Tuning a nanobody against an McjB-like protein

The target is a microcin J25-processing protein McjB C-terminal domain-containing protein from Cytophagia: MKRLTLTQLKNICLSIRESIELNKSKTNLFKEFPQGCCRDASLIVGIILKKMGAIELVYCRRDFDLHYKSHAWLEYNSFIIDITADQFDTTIPNVIVSRTPIMPFHQKQHEEPLTFSIAGMDAIDLLKDMEIIEGALSPKFSS

The starting binder is a 113-residue nanobody: DVQLVESGGGLVQPGGSLRLSCAASESISNVSLLAWYRQGPGEQRELVAVIFLTGNSLYADSVKGRFTISRDNAKNMVYLLMSNLRPEDTAVYYCNRNGEEPWGQGTQVTVSS

The predicted pose of the binder on its target:
Amino acid sequence: MKRLTLTQLKNICLSIRESIELNKSKTNLFKEFPQGCCRDASLIVGIILKKMGAIELVYCRRDFDLHYKSHAWLEYNSFIIDITADQFDTTIPNVIVSRTPIMPFHQKQHEEPLTFSIAGMDAIDLLKDMEIIEGALSPKFSS
Amino acid sequence: DVQLVESGGGLVQPGGSLRLSCAASESISNVSLLAWYRQGPGEQRELVAVIFLTGNSLYADSVKGRFTISRDNAKNMVYLLMSNLRPEDTAVYYCNRNGEEPWGQGTQVTVSS
């Protein structure tokens, strides 16, 4: 069984990001996307990638000094996958899929297997928002 | 392809300073991410600093407050000003765009008493 390619990962992430942007006003957790959405966006990307056959997805996180803020992203097959990095500067690519870290915060402090339990107290809202976001995805993902 | 050529490395004592330069073969005015990486002996290459098209920058924790990245888009240059150097800063330093191939030969920085 083949792993997802760089091109497939980029296309999937671009479609997910487009769906979030178009529908964020209807959601509970993505109204200010990409601001404050790094965990939830990583979960949505990871769950959709699992449905497309990805295995060994890793949820990564790093805390920032002095601001009690954090950032989260995914790793898959040594790719860093991040669709919310542009919350820090609008000139940062809105989809990052790369085997080389291109941001200092992609030097992770914590990692764990991607599971839905990472959603914590937001689990119900995330399920509702995922239904909206997945429902609007491009048919380009049909197998 | 944009080629990036590093220079300005050398031998310095602990506490010293160096300025690294990176010359680009083409315009960097539209390059979103320009960065310095380093690789110590037997280590993996690590990101040191990144500068965005806006001029804002981010630093690895190990160098924050000691290193300054800058870009001069008119001259197609990226710089790394390193101060208060420590032996653990000894590495080959690389300039790169967007974390992509190709990588240059780098410039050696050696911090030794």

Residues are numbered sequentially along each chain, without an antibody numbering scheme. The site consists mostly of target loops, where polar Asp89 and Thr91 adjoin a hydrophobic patch of Ile92, Pro93, Ile102, Met103 and Pro104. The nanobody's second binding loop, CDR2, spans both parts, while its CDR1 residue Leu33 and framework residue Leu47 rest on the patch. Also from the framework, Tyr37 hydrogen-bonds to the backbone of target Pro101, and Asp61 forms a salt bridge with target Arg62.

The structures here are computed rather than measured, and every effect on binding reflects how a prediction model judged the interface.

The first candidate carries Tyr59Asn, at a CDR2 position that only grazes target Pro104. The mutation is predicted to stabilize the complex, and this becomes the running best. The asparagine makes the same faint contact, so the interface offers no clear explanation.

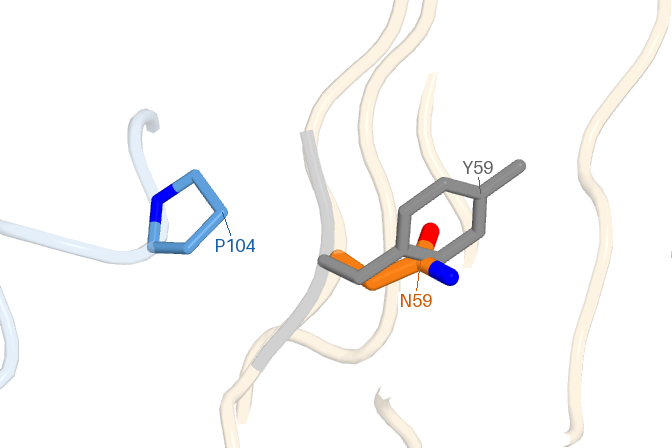
Tyr59Asn beside target Pro104, with the old side chain in gray, the new one in orange and the target in blue. Dashes in these pictures mark polar contacts in a single prediction; the description keeps to bonds found in a majority of the models.

Next, Phe52Val and Leu58Phe come with Asn59Tyr, which restores the tyrosine near target Pro104. Nanobody Phe52 lies against target Asp89, Ile92 and Met103, and Leu58 against target Pro104 and Phe105. Predicted affinity rises sharply, and all three mutations enter the running best. The valine keeps only Asp89, but the new ring at 58 adds target Phe88, Ile92 and Met103 to the leucine's contacts. An aromatic ring may cover the patch better from this position.

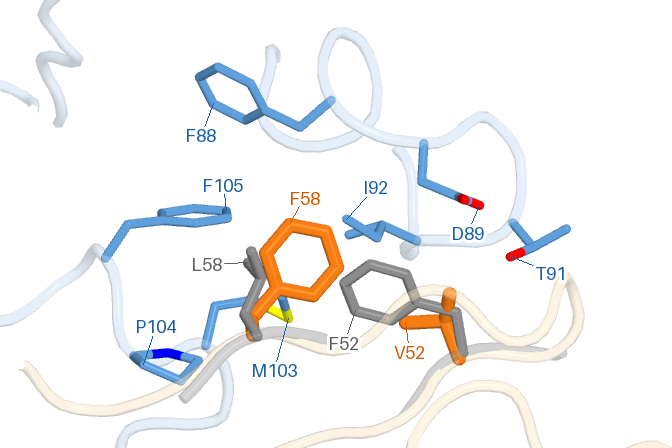
Leu58Phe and Phe52Val among target Phe88, Asp89, Ile92, Met103, Pro104 and Phe105.

Leu33Phe enlarges a side chain touching target Pro93, Ile102 and Met103. With it come Tyr59Arg, near target Pro104, and Gly99Pro, where CDR3 skims target Thr100 and Ile102. The set is predicted to be damaging and is dropped. Although the proline sits more closely on both neighbors, the phenylalanine reaches only Ile102. That lost packing may be the cost, but any of the mutations could cause it.

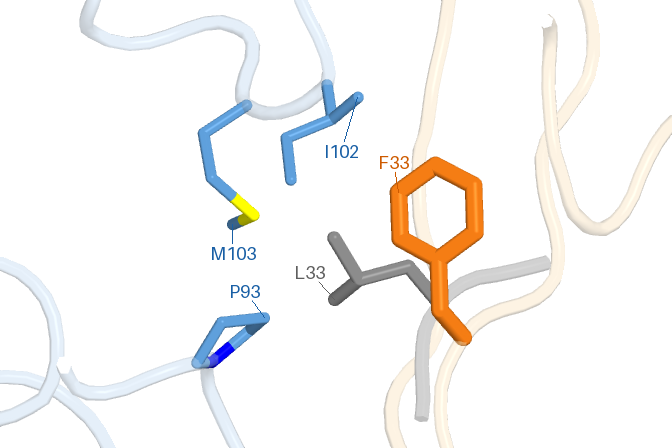
Leu33Phe with target Pro93, Ile102 and Met103.

Leu53Glu puts a charge on a side chain resting against target Thr91. Predicted affinity holds about level, leaving the running best as it is. The glutamate still meets Thr91, suggesting that this contact does not require a hydrophobic residue.

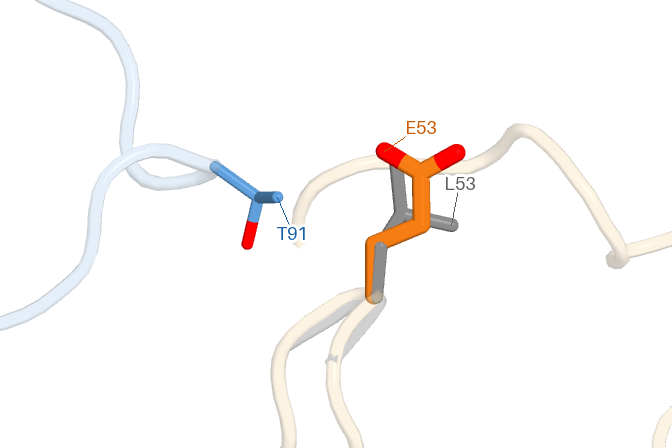
Leu53Glu next to target Thr91.

Nanobody Thr54 hydrogen-bonds to target Asp89 and nestles against it and Thr91. Thr54His is tried with Tyr59Ile and Gly99Asn, both at lightly engaged positions. Together they are predicted to destabilize the complex severely, and none is kept. The asparagine gains a hydrogen bond to target Thr100, but the histidine loses Asp89, plausibly because it cannot stand in for a short hydroxyl side chain. Nanobody Lys64 also ends up near the like charge of target Arg62.

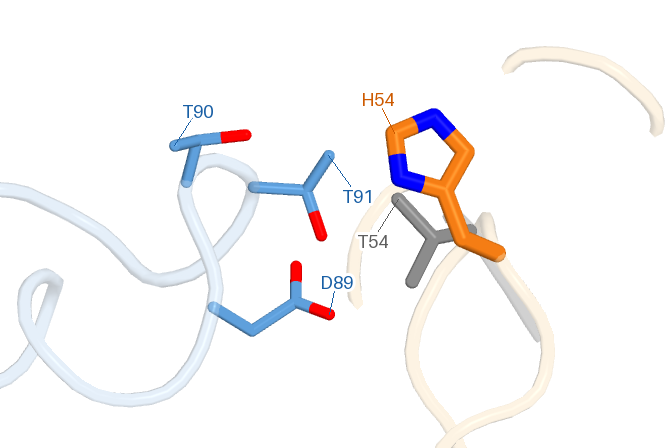
Thr54His beside target Asp89, Thr90 and Thr91.

Phe58Leu, on its own, removes the ring spanning target Phe88, Ile92, Met103, Pro104 and Phe105. Predicted affinity falls, so the phenylalanine stays. Leucine touches only Pro104, and nanobody Val50 loses target Met103. This isolated change supports the idea that the ring's broad hydrophobic surface contributed to the earlier gain.

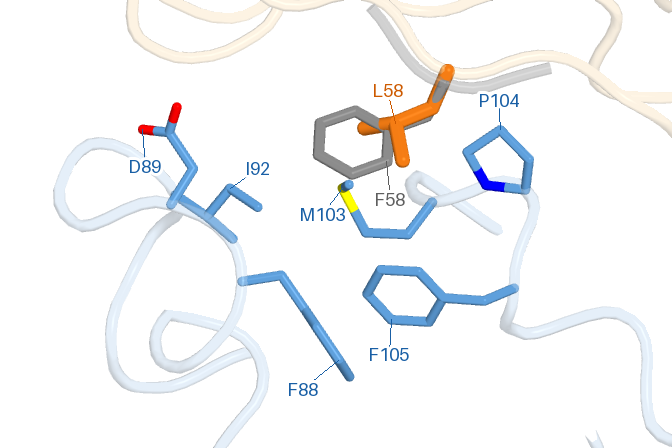
Phe58Leu among target Phe88, Ile92, Met103, Pro104 and Phe105.

Ser32Ala and Asn56Arg replace a serine that brushes target Thr91 and Pro93 and an asparagine hydrogen-bonded to target Asp89. The pair is predicted to be tolerated, with no clear gain, and is not adopted. The arginine bonds to the backbone of target Phe88 instead, perhaps an even exchange.

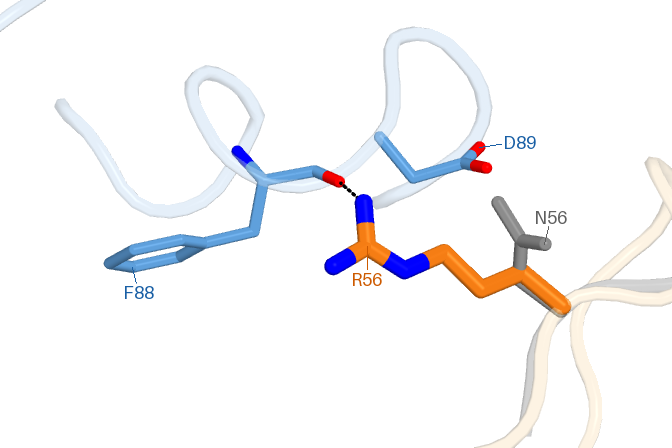
Asn56Arg with target Phe88 and Asp89.

Thr54Gln and Asn56His alter both hydrogen-bond partners of target Asp89, while Phe58His changes the ring on the hydrophobic patch. The result is a steep fall in predicted affinity, and the running best stands. Both histidines bond to Asp89, but the glutamine does not, and position 58 loses target Phe88, Ile92 and Phe105. Nanobody Asp61 also nears the like-charged target Asp65. The new polar contacts apparently cannot offset these changes.

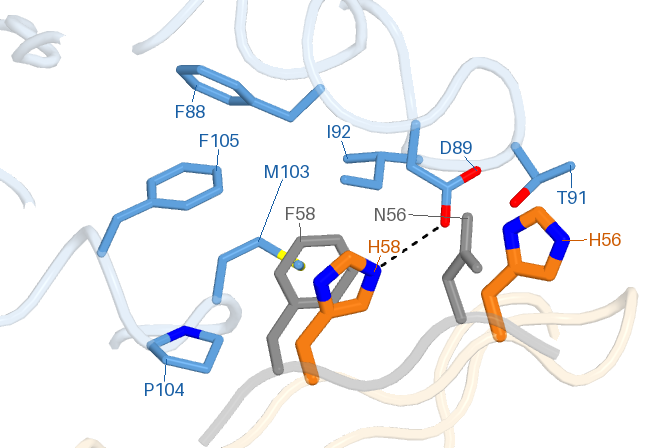
Phe58His and Asn56His among target Phe88, Asp89, Ile92, Met103, Pro104 and Phe105.

Thr54Val takes away the hydroxyl that serves target Asp89, and Phe58Gly removes the side chain covering the patch. This candidate is predicted to be highly damaging and is discarded. It cannot be placed reliably on the target, so its contacts are unknown, though losing a polar and a hydrophobic anchor together is a likely cause.

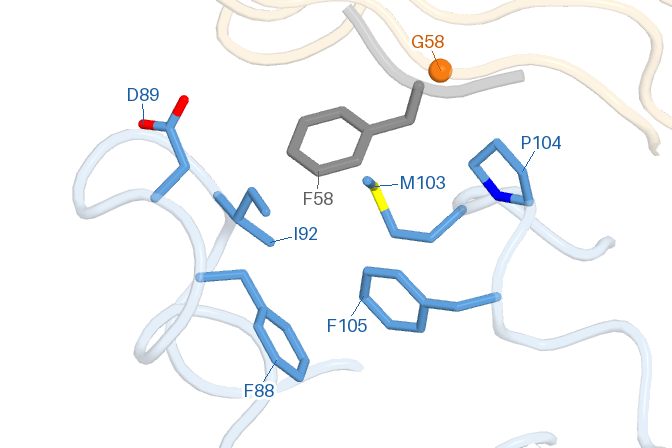
Phe58Gly with target Phe88, Ile92, Met103, Pro104 and Phe105.

Ser32Gln lengthens the CDR1 residue at the edge of target Thr91 and Pro93. Predicted affinity is essentially unchanged, and the serine remains. The glutamine bonds to the backbone of Thr91 and leans on Pro93, but the cost of ordering a flexible side chain may cancel the benefit.

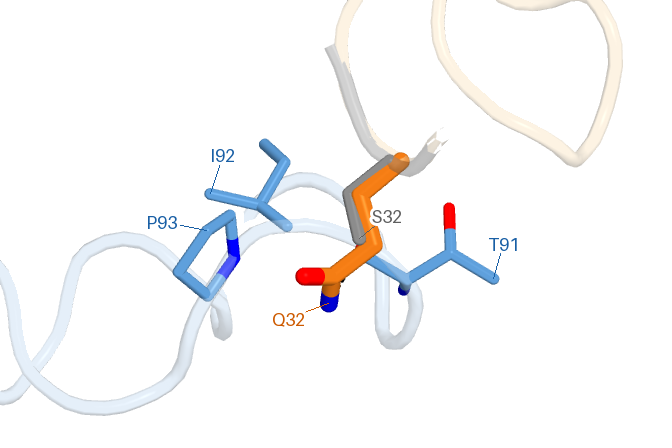
Ser32Gln beside target Thr91, Ile92 and Pro93.

Thr54Met and Tyr59Val revisit the hydroxyl bonded to target Asp89 and the tyrosine bordering target Pro104. They are predicted to destabilize the complex and are left behind. The valine is as peripheral as the tyrosine, whereas the methionine keeps target Thr91 and loses Asp89. Again, the missing hydrogen bond is a reasonable suspect.

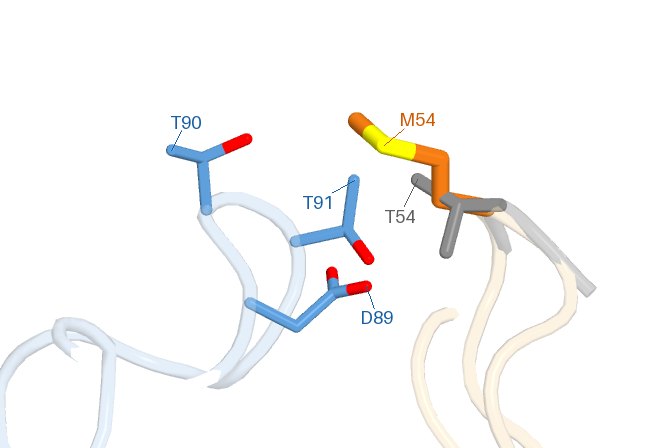
Thr54Met near target Asp89, Thr90 and Thr91.

Val50Ile adds bulk against target Met103 and Pro104, and Asn56Ile replaces an amide bonded to target Asp89. Predicted affinity falls a long way, so neither is carried forward. Position 50 keeps its partners, but position 56 now hardly reaches Asp89. Nanobody Leu33 also loses target Met103, and Phe58 loses target Phe105. Crowding at 50, the lost bond, or both could be responsible.

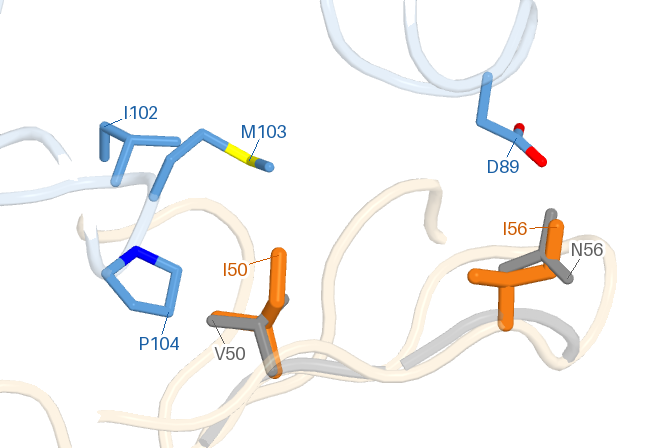
Val50Ile and Asn56Ile with target Asp89, Ile102, Met103 and Pro104.

Val52Ile, Leu53Glu and Asn56Arg change CDR2 residues that contact target Asp89, Thr91 and Asp89, respectively. The combination is predicted to destabilize the complex strongly and is set aside. The arginine forms a salt bridge with Asp89, yet the glutamate finds no lasting partner, and nanobody Val50, Thr54 and Phe58 each shed some packing. Since the charged mutations were tolerated separately, the isoleucine or the combined changes may be unsettling the loop.

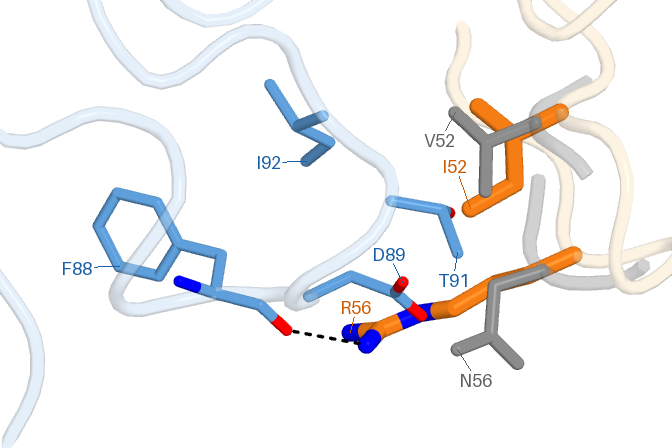
Val52Ile and Asn56Arg beside target Phe88, Asp89, Thr91 and Ile92.

Val50Phe and Phe58Met reshape side chains that share target Met103 and Pro104, and Tyr59Phe removes a hydroxyl at the margin. These mutations are predicted to be very damaging, and the running best is retained. No dependable bound arrangement emerges, so a clash at 50 or weaker packing at 58 remains conjecture.

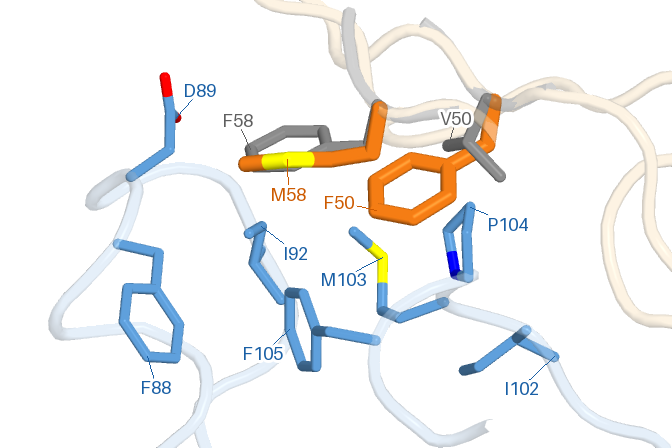
Phe58Met and Val50Phe laid onto the earlier design's pose, with target Phe88, Ile92, Ile102, Met103, Pro104 and Phe105.

Leu33Phe returns at the position facing target Pro93, Ile102 and Met103, now with Thr54Ser, which trims a methyl group beside target Asp89 and Thr91. The pair is predicted to be advantageous and becomes the running best. The ring keeps the leucine's contacts and adds target Ile92 and Ile96, although nanobody Phe58 gives up target Phe88 and Ile92. The serine preserves the Asp89 bond and gains a backbone hydrogen bond to Thr91. Either mutation could drive the gain, and the ring's sparser contacts earlier suggest that its fit depends on its neighbors.

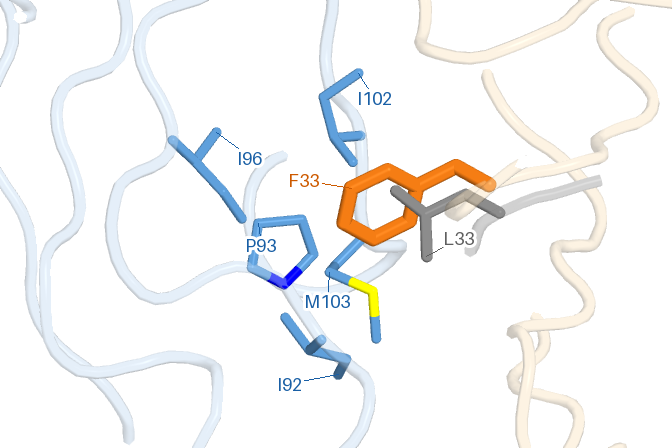
Leu33Phe among target Ile92, Pro93, Ile96, Ile102 and Met103.

That candidate is the best overall, with predicted affinity far above the start. It carries Leu33Phe, Phe52Val, Thr54Ser and Leu58Phe: DVQLVESGGGLVQPGGSLRLSCAASESISNVSFLAWYRQGPGEQRELVAVIVLSGNSFYADSVKGRFTISRDNAKNMVYLLMSNLRPEDTAVYYCNRNGEEPWGQGTQVTVSS

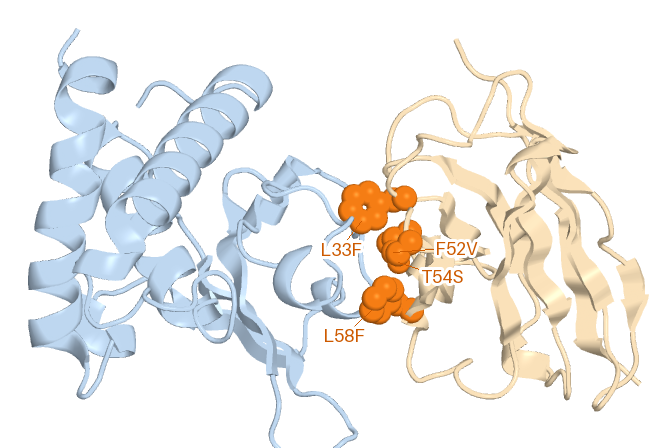
The final complex, with the target in pale blue, the nanobody in pale orange and the side chains that differ from the start as orange spheres.

Against this target, the predictions favor broad hydrophobic coverage beside compact hydrogen bonding. On the nanobody, that means phenylalanine at 58 over target Met103 and Pro104, valines at 50 and 52, and phenylalanine at 33 when paired with serine at 54. A small hydroxyl side chain at 54 and a hydrogen-bond donor at 56 suit the target's Asp89 loop. Framework Tyr37, Leu47 and Asp61 supply further contacts, though they were never varied. Nanobody positions 32 and 53 appear more forgiving, and 59 makes little direct contact.

The predictions argue against giving up the phenylalanine at 58. With less certainty, because these mutations came in groups, they also disfavor removing the hydroxyl at 54, making 56 hydrophobic, or enlarging the valines at 50 and 52. An extra hydrogen bond or salt bridge is not expected to help if the packing around it is lost.